The binding site on this DUF402 domain-containing protein, from a Chloroflexota bacterium, posed a problem of mixed chemistry. Its strands and loops placed hydrophobic side chains among charges of both signs, so a binder had to cover oily patches without stranding polar groups. The starting design was a 78-residue helical minibinder. All structures and binding changes described here were computed, not measured.

Target: MSEMVIRKLNVAGEETYRWTGRVLTRTGNSVTVEAIFTRAARLELGYITLEQGDRFIEHFFTDRWFNVYEIHAVGTDALRGWYCNITRPAQISATEVIQVDLALDVWVNVDGTSLVLDEDEFAELALSEAERGAAQNAVAELQRLAAERAWPFIRKTFNAKAPLF

Starting binder: NEIMEKLEKTWEALDDESVVVEAKIQQAFKLLKKAKKEGNKEKEKILEKILKMLKAEHEVIDEKMIVVVKKAKEVAEQ

Backbone model:
């Protein structure tokens, strides 16, 4: 069972933080890892509250301008929803995922509705016309998948074997 | 087994209830963002109270679900 280091970079190429995840699946153009939220006892985002021990199933893609984090509540394993970062396509090696964050995010609720976050911060980035278009198309694609309840926005059921972190 | 199936159905019913509350939280959050953009301090205060109430309701459901999970793990260990 392998682990990967996930590196988050800003548009200037500076690493803003990193974490590790346990590899669940890998394809030619994606990797999915499991990570446990350990940064704080509680993080209040307004639309969701994260707690230490929350289980993240994180999908990274080399050919899409987003990632998707499926979030399960500690203690219950109930699906909290999906946090999607708009990024440049990930660089995936044997041991690392490198992703450049473009500030724009999409929250997808369990019912398939969504919120677009941090549009003002995204607007201030110095991005090419092509990159802005790709980021905007990524938001539209995520919202379409969510509304259609298409993968990866599929509601999960009871999991008696969920880890207790 | 029949006990586990009942626990699973109880968990799913509580999760359905939680999803309803989560949708209300999302809507209240959208309205709060709008009120902040408009500088409407009165609406901000009201919506913050509504969000706090909804999050407390969500926590009650979560506590009930935790009990169900604990029972399910005890059954699985039998």
């Amino acid at each position: 069972m392998s682990e990967m280091v996930i590196r988050k970079l800003n548009v200037a190429g500076e690493e803003t933080y990193r974490w590790t995840g346990r590899v669940l699946t890998r394809t030619g153009n994606s990797v999915t890892v499991e990570a446990i939220f350990t940064r704080a006892a509680r993080l209040e985002l307004g639309y969701i509250t994260l707690e230490q021990g929350d289980r993240f199933i994180e999908h990274f893609f080399t050919d899409r301008w987003f990632n998707v984090y499926e979030i399960h509540a500690v203690g219950t394993d109930a699906l909290r929803g999906w946090y999607c970062n708009i990024t440049r396509p990930a660089q995936i090696s044997a041991t690392e995922v490198i992703q450049v964050d473009l500030a724009l995010d999409v929250w997808v609720n369990v019912d398939g509705t969504s919120l677009v976050l941090d549009e003002d911060e995204f607007a201030e980035l110095a991005l090419s016309e092509a990159e802005r278009g790709a980021a905007q198309n990524a938001v539209a694609e995520l919202q379409r998948l969510a509304a259609e309840r298409a993968w990866p926005f599929i509601r999960k059921t009871f999991n008696a074997k969920a880890p207790l972190f | 087994n029949e006990i586990m199936e009942k626990l699973e159905k109880t968990w799913e019913a509580l999760d359905d209830e939680s999803v309803v509350v989560e949708a209300k939280i999302q809507q209240a959050f959208k309205l709060l963002k709008k009120a902040k953009k408009e500088g409407n301090k009165e609406k901000e205060k009201i919506l913050e109270k509504i969000l706090k109430m909804l999050k407390a309701e969500h926590e009650v459901i979560d506590e009930k679900m935790i009990v169900v999970v604990k029972k399910a793990k005890e059954v699985a260990e039998q």

At the start, the binder's first helix met the target's F158, R155, Y47 and L115, while its second reached E44 and T76. Each trial swapped binder residues in the baseline, the best design up to that point.

## Trial 1: Positions 22 and 62

E22W/D62K gave a large predicted loss. On helix 1, E22 had only grazed the target, whereas tryptophan packed against target Y47 and I48. On helix 2, K62 formed a salt bridge with target E51. However, the binder shifted and its Q26 lost target N109, T113 and L115, which probably outweighed the new contacts.

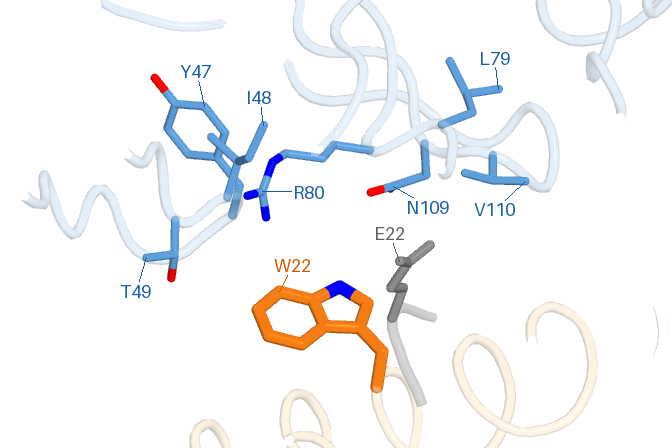
E22W near target Y47, I48 and R80, with the old side chain gray, the new one orange and target residues blue. Each close-up shows one of several predicted models, with close polar atoms joined by dashes; the text goes by what most predictions agree on, which may be fewer bonds.

## Trial 2: Positions 55 and 65

K55R/M65I came out far behind in the prediction. Both lay on helix 2, where K55 had paired with target E44 and hydrogen-bonded to the G46 backbone, and M65 had rested on target T76. The swaps preserved charge and hydrophobicity, yet no reliable pose emerged to explain the loss.

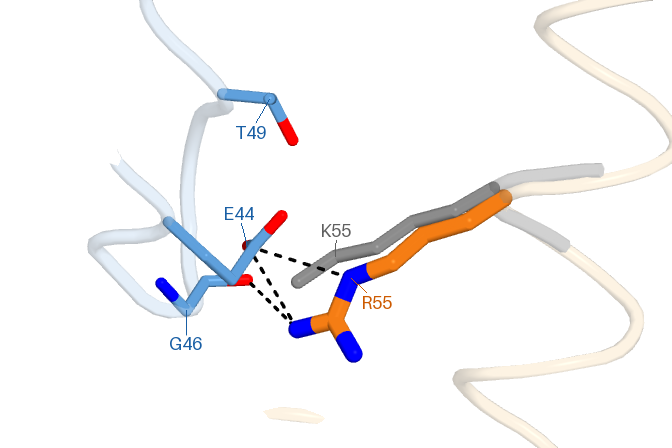
K55R with target E44, G46 and T49.

## Trial 3: Position 22

E22K was expected to be a weaker binder. Lysine gained a hydrogen bond to the target's L79 backbone, but it also replaced an acid near target R80 with a positive charge, a plausible cost.

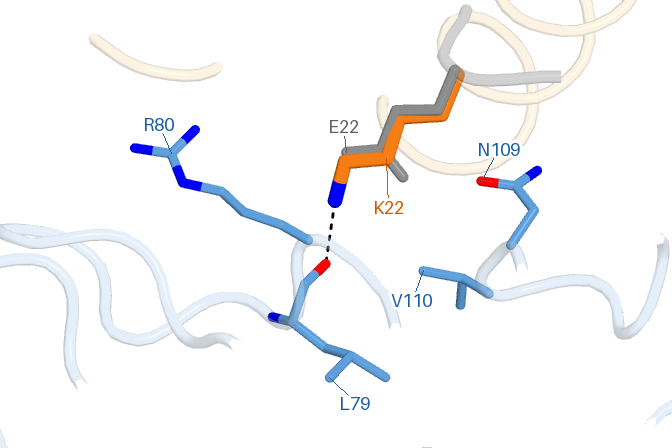
E22K with target L79, R80, N109 and V110.

## Trial 4: Positions 8 and 19

For E8Q/V19K, the predicted loss was large. On helix 1, E8 had packed against target F158 and V19 against target V110. Lysine may have suited that hydrophobic contact poorly, but the variant could not be placed with confidence.

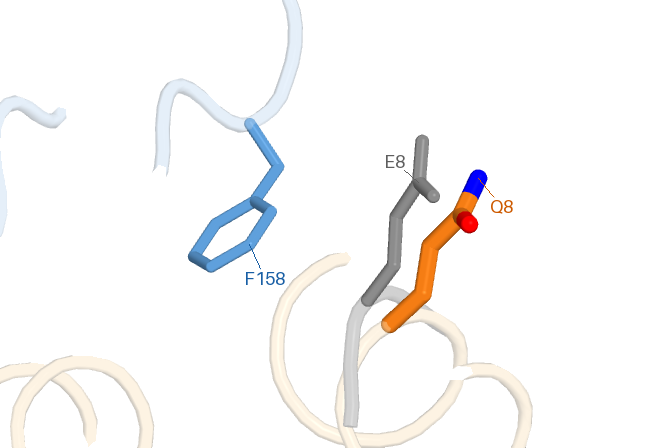
E8Q beside target F158, with the variant laid onto the earlier design's pose.

## Trial 5: Position 25

I25E was expected to be a much weaker binder. Isoleucine on helix 1 had covered target Y47, while glutamate found no steady partner. Binder Q26 moved onto Y47 and left T113, and both Q26 and F29 lost target L115. Hydrophobic packing at position 25 apparently helped seat the neighbouring residues too.

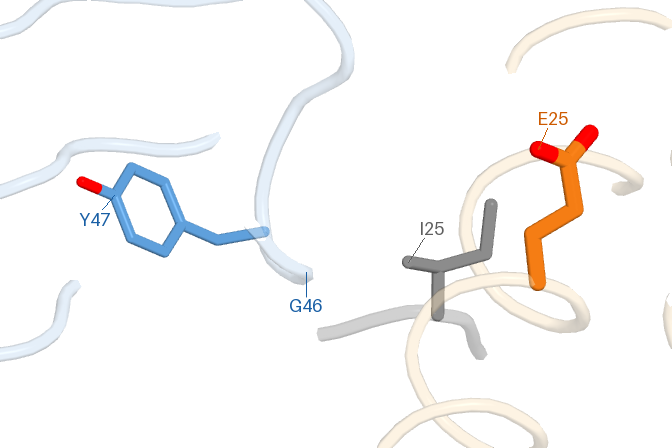
I25E with target G46 and Y47.

## Trial 6: Positions 66 and 73

I66E/K73F fell far behind in the prediction. On helix 2, I66 had packed on target T76, while K73 had no steady contact. Without a dependable pose, neither the new acid nor the new ring could be singled out.

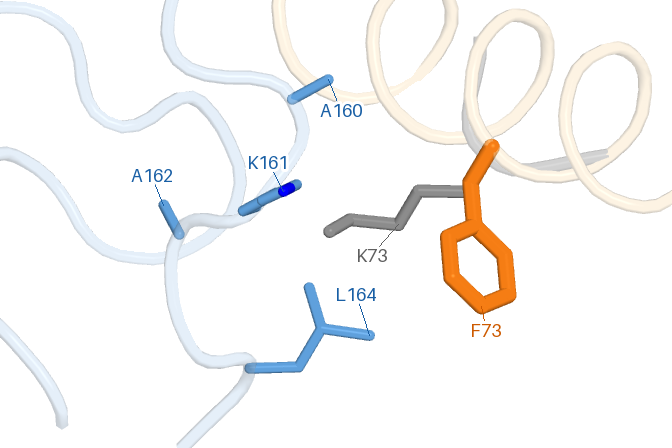
K73F near target A160, K161, A162 and L164, overlaid on the earlier design's pose.

## Trial 7: Positions 33 and 66

K33R/I66R produced a predicted gain and became the baseline. K33 on helix 1 had only brushed the target, but the longer arginine hydrogen-bonded to the target's V116 backbone. R66 kept isoleucine's contact with target T76, as arginine's aliphatic stem allows. Binder E59 lost its salt bridge to target R42 and approached the like-charged E51. The new hydrogen bond may have compensated, though neither swap was tested alone.

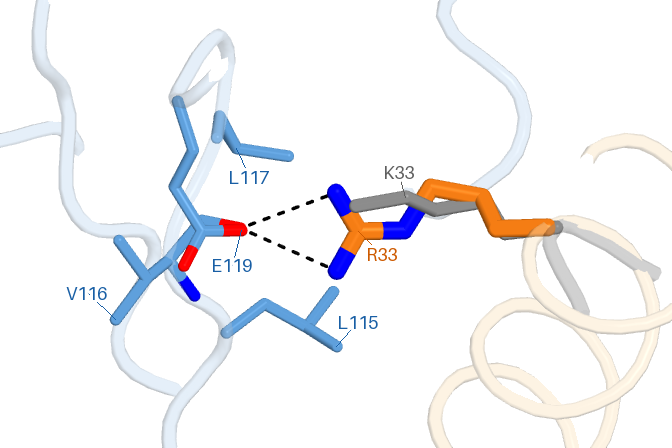
K33R with target L115, V116, L117 and E119.

## Trial 8: Positions 8 and 16

E8L/D16K led to a large predicted loss. E8 had lain against target F158, and D16, also on helix 1, had formed a salt bridge with target R155. Reversing that charge could have turned attraction into repulsion, although no trustworthy pose confirmed it.

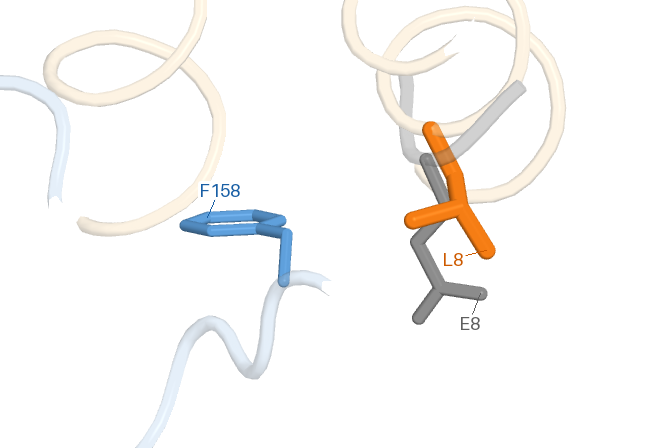
E8L beside target F158.

## Trial 9: Positions 8 and 73

With E8D/K73L, a much weaker binder was expected. Aspartate shortened the side chain facing target F158, and leucine replaced a lysine that now packed on target L164. Both original residues may have needed their reach, but the pose was too uncertain to tell.

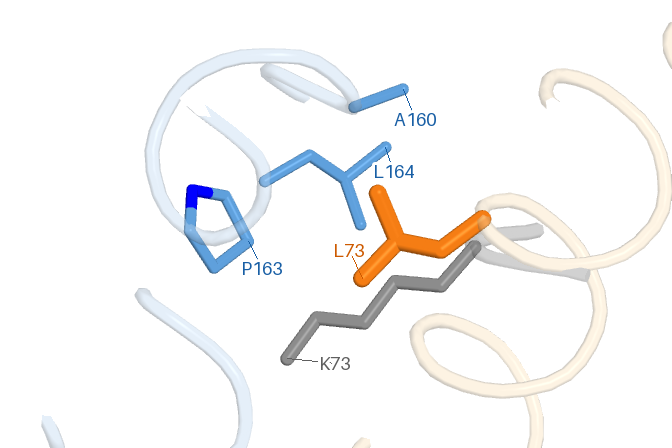
K73L near target A160, P163 and L164, superimposed on the earlier design's pose.

## Trial 10: Positions 15 and 55

D15S/K55E came out far behind in the prediction. Serine removed the helix 1 charge paired with target R155, while glutamate put an acid where lysine had paired with target E44. Losing two salt bridges was a likely cause, though no reliable pose was found.

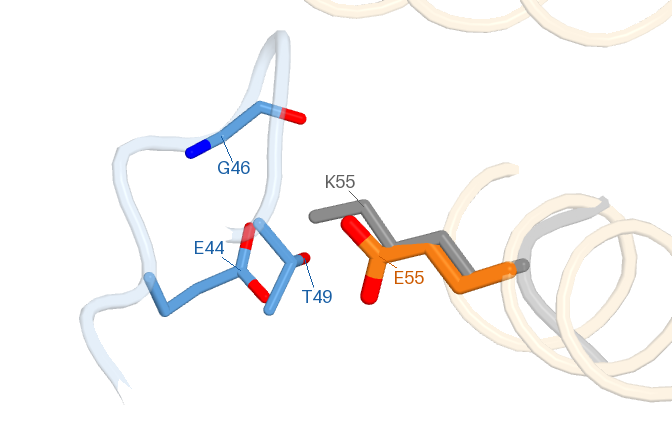
K55E with target E44, G46 and T49, laid onto the earlier design's pose.

## Trial 11: Position 58

H58K brought a large predicted loss. The helix 2 histidine had made no steady contact, but lysine placed a positive charge near target R80. Binder M4 and E8 gained contacts with target A160, while I25 lost Y47 and Q26 lost T113 and L115. Repulsion from R80 may have unseated this part of the interface.

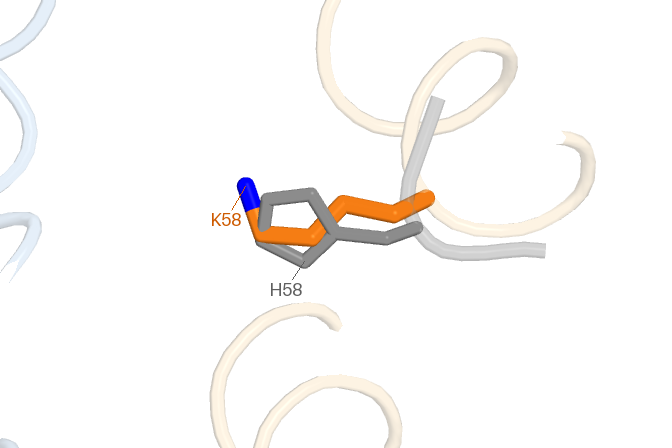
H58K, with no target residue close enough to be drawn.

## Trial 12: Positions 8 and 65

E8Q/M65V was expected to bind much more weakly. Glutamine removed the charge beside target F158, and valine shortened the side chain on target T76. No dependable pose resulted, leaving the cause unresolved.

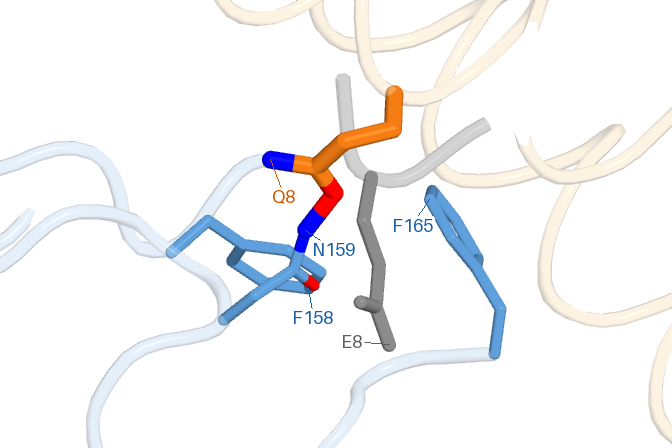
E8Q with target F158, N159 and F165.

## Trial 13: Positions 55 and 77

K55I/E77R trailed far behind in the prediction. Isoleucine could supply neither lysine's salt bridge to target E44 nor its hydrogen bond to G46. Position 77, on helix 2, had no steady contact before or after. The binder shifted, gaining contacts around target T76 and T157 but losing those of I25 with Y47 and Q26 with N109 and T113. This suggested that K55 helped anchor the pose.

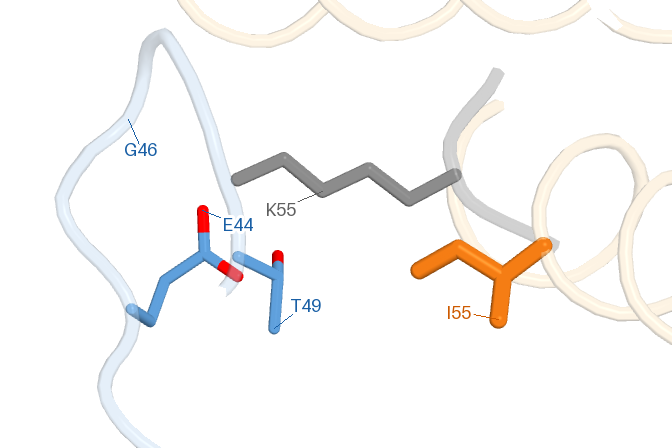
K55I with target E44, G46 and T49.

## Trial 14: Positions 19 and 37

V19S/K37Q caused a large predicted loss. Serine traded valine's packing on target V110 for a hydrogen bond to R155, while position 37 on helix 1 remained without a steady partner. The lost hydrophobic contact was the likelier cause.

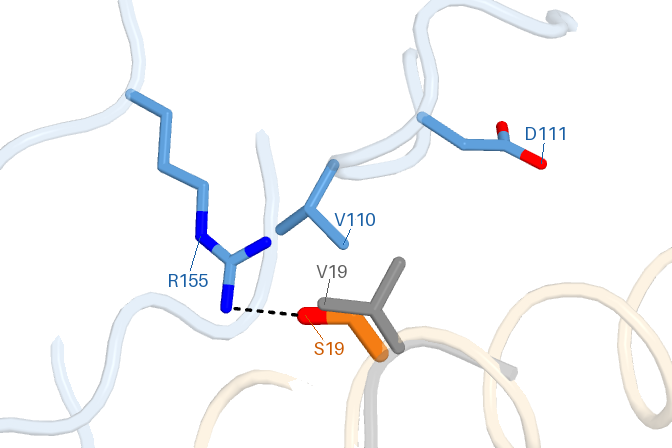
V19S with target V110, D111 and R155.

## Trial 15: Position 30

K30F came out ahead in the prediction and was carried forward. The helix 1 lysine had packed on target L115 and hydrogen-bonded to the S114 backbone. Phenylalanine kept only the packing, but its ring probably suited leucine better. Elsewhere, binder E22 formed a salt bridge with target R80, H58 packed against that arginine, and Q26 hydrogen-bonded to target W107.

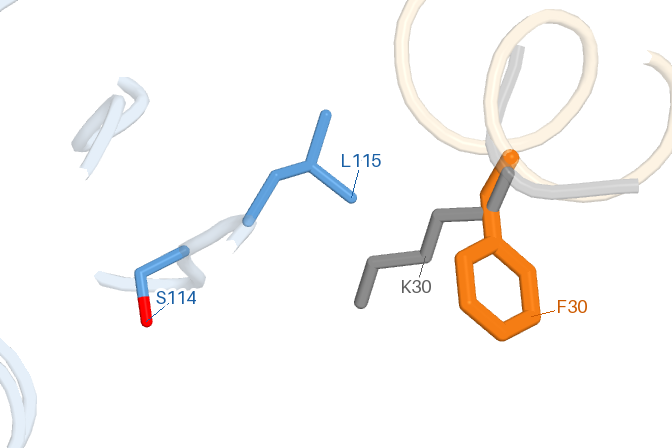
K30F with target S114 and L115.

## Trial 16: Positions 19 and 26

V19I/Q26L was expected to be a stronger binder and became the new baseline. The larger isoleucine kept target V110 and also reached R155. On the same helix, leucine gave up glutamine's hydrogen bonds to target W107 and T113, instead packing against both, along with N109 and L115. Binder E22 gained a backbone hydrogen bond to N109, and R33 settled against L115. Broader nonpolar packing probably helped, though the two swaps' shares were unknown.

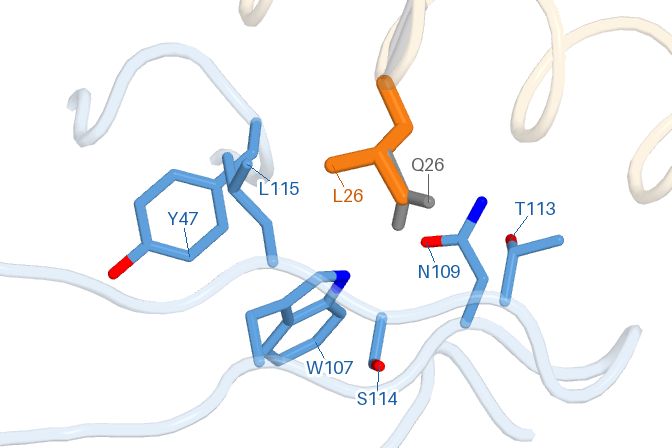
Q26L among target Y47, W107, N109, T113 and L115.

## Trial 17: Positions 26 and 73

L26A/K73A gave a predicted loss. Alanine barely reached the patch that L26 had filled, and binder F29 and R33 lost target L115. Trimming K73 removed its packing on target L164 and the hydrogen bonds it had by then formed to the A160 and A162 backbones. A new contact between binder I19 and target D111 apparently could not compensate.

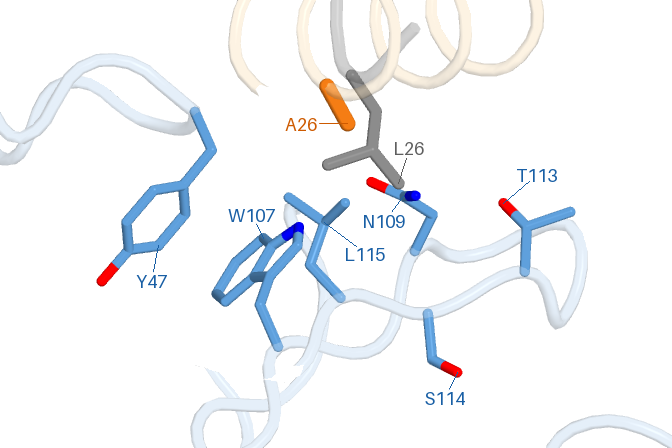
L26A among target Y47, W107, N109, T113 and L115.

## Trial 18: Positions 12 and 65

E12R/M65L came out behind in the prediction. Position 12 on helix 1 only skimmed the target either way, but now carried a positive charge near target R155. Leucine scarcely touched target T76, where methionine had packed. Binder W11 lost its hydrogen bond to the T76 backbone, and E22 and H58 lost target R80. Either charge or shorter reach could have been responsible.

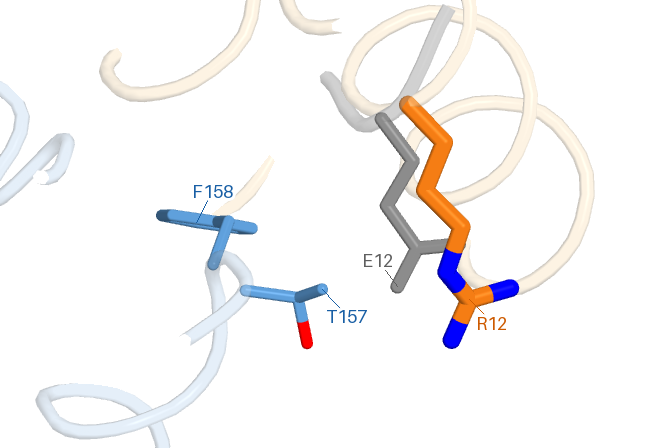
E12R with target T157 and F158.

## What the predictions favored

The best design came from trial 16. It carried V19I/Q26L/K30F/K33R/I66R and was expected to be a far stronger binder than the start, with a confidently modelled interface.

Final binder: NEIMEKLEKTWEALDDESIVVEAKILQAFFLLRKAKKEGNKEKEKILEKILKMLKAEHEVIDEKMRVVVKKAKEVAEQ

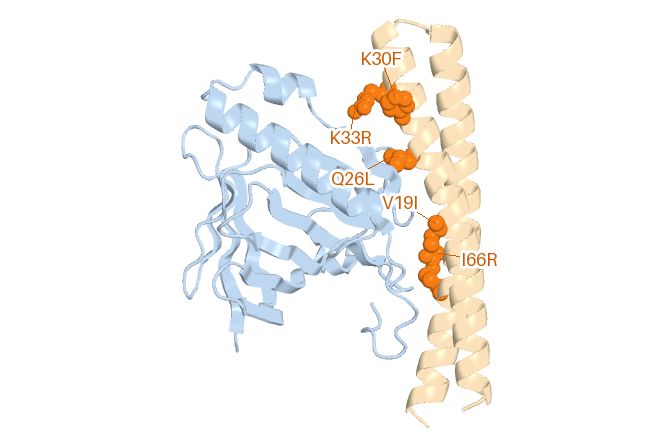
The final complex, with the target pale blue, the binder pale orange and side chains that differ from the start as orange spheres.

The predictions favored a hydrophobic face on binder helix 1: I19 on target V110, I25 on Y47, L26 against W107 and L115, and F29 and F30 on L115. Binder W11 and E8 covered target F158, although W11 was never swapped and E8 never alone.

Around this face, they favored acids at binder positions 15 and 16 for target R155, acids at 22 and 62 for R80, and lysine at 55 for E44. Long basic side chains at binder positions 33 and 73 reached the target backbone, while M65, R66 and V69 covered target T76.

The changes to avoid were positive charge near target R80 and an acid at binder position 25. Paired swaps also argued, less directly, against positive charge near target R155, polar side chains at binder position 19, trimming L26 or K73, and replacing E8, K55 or M65.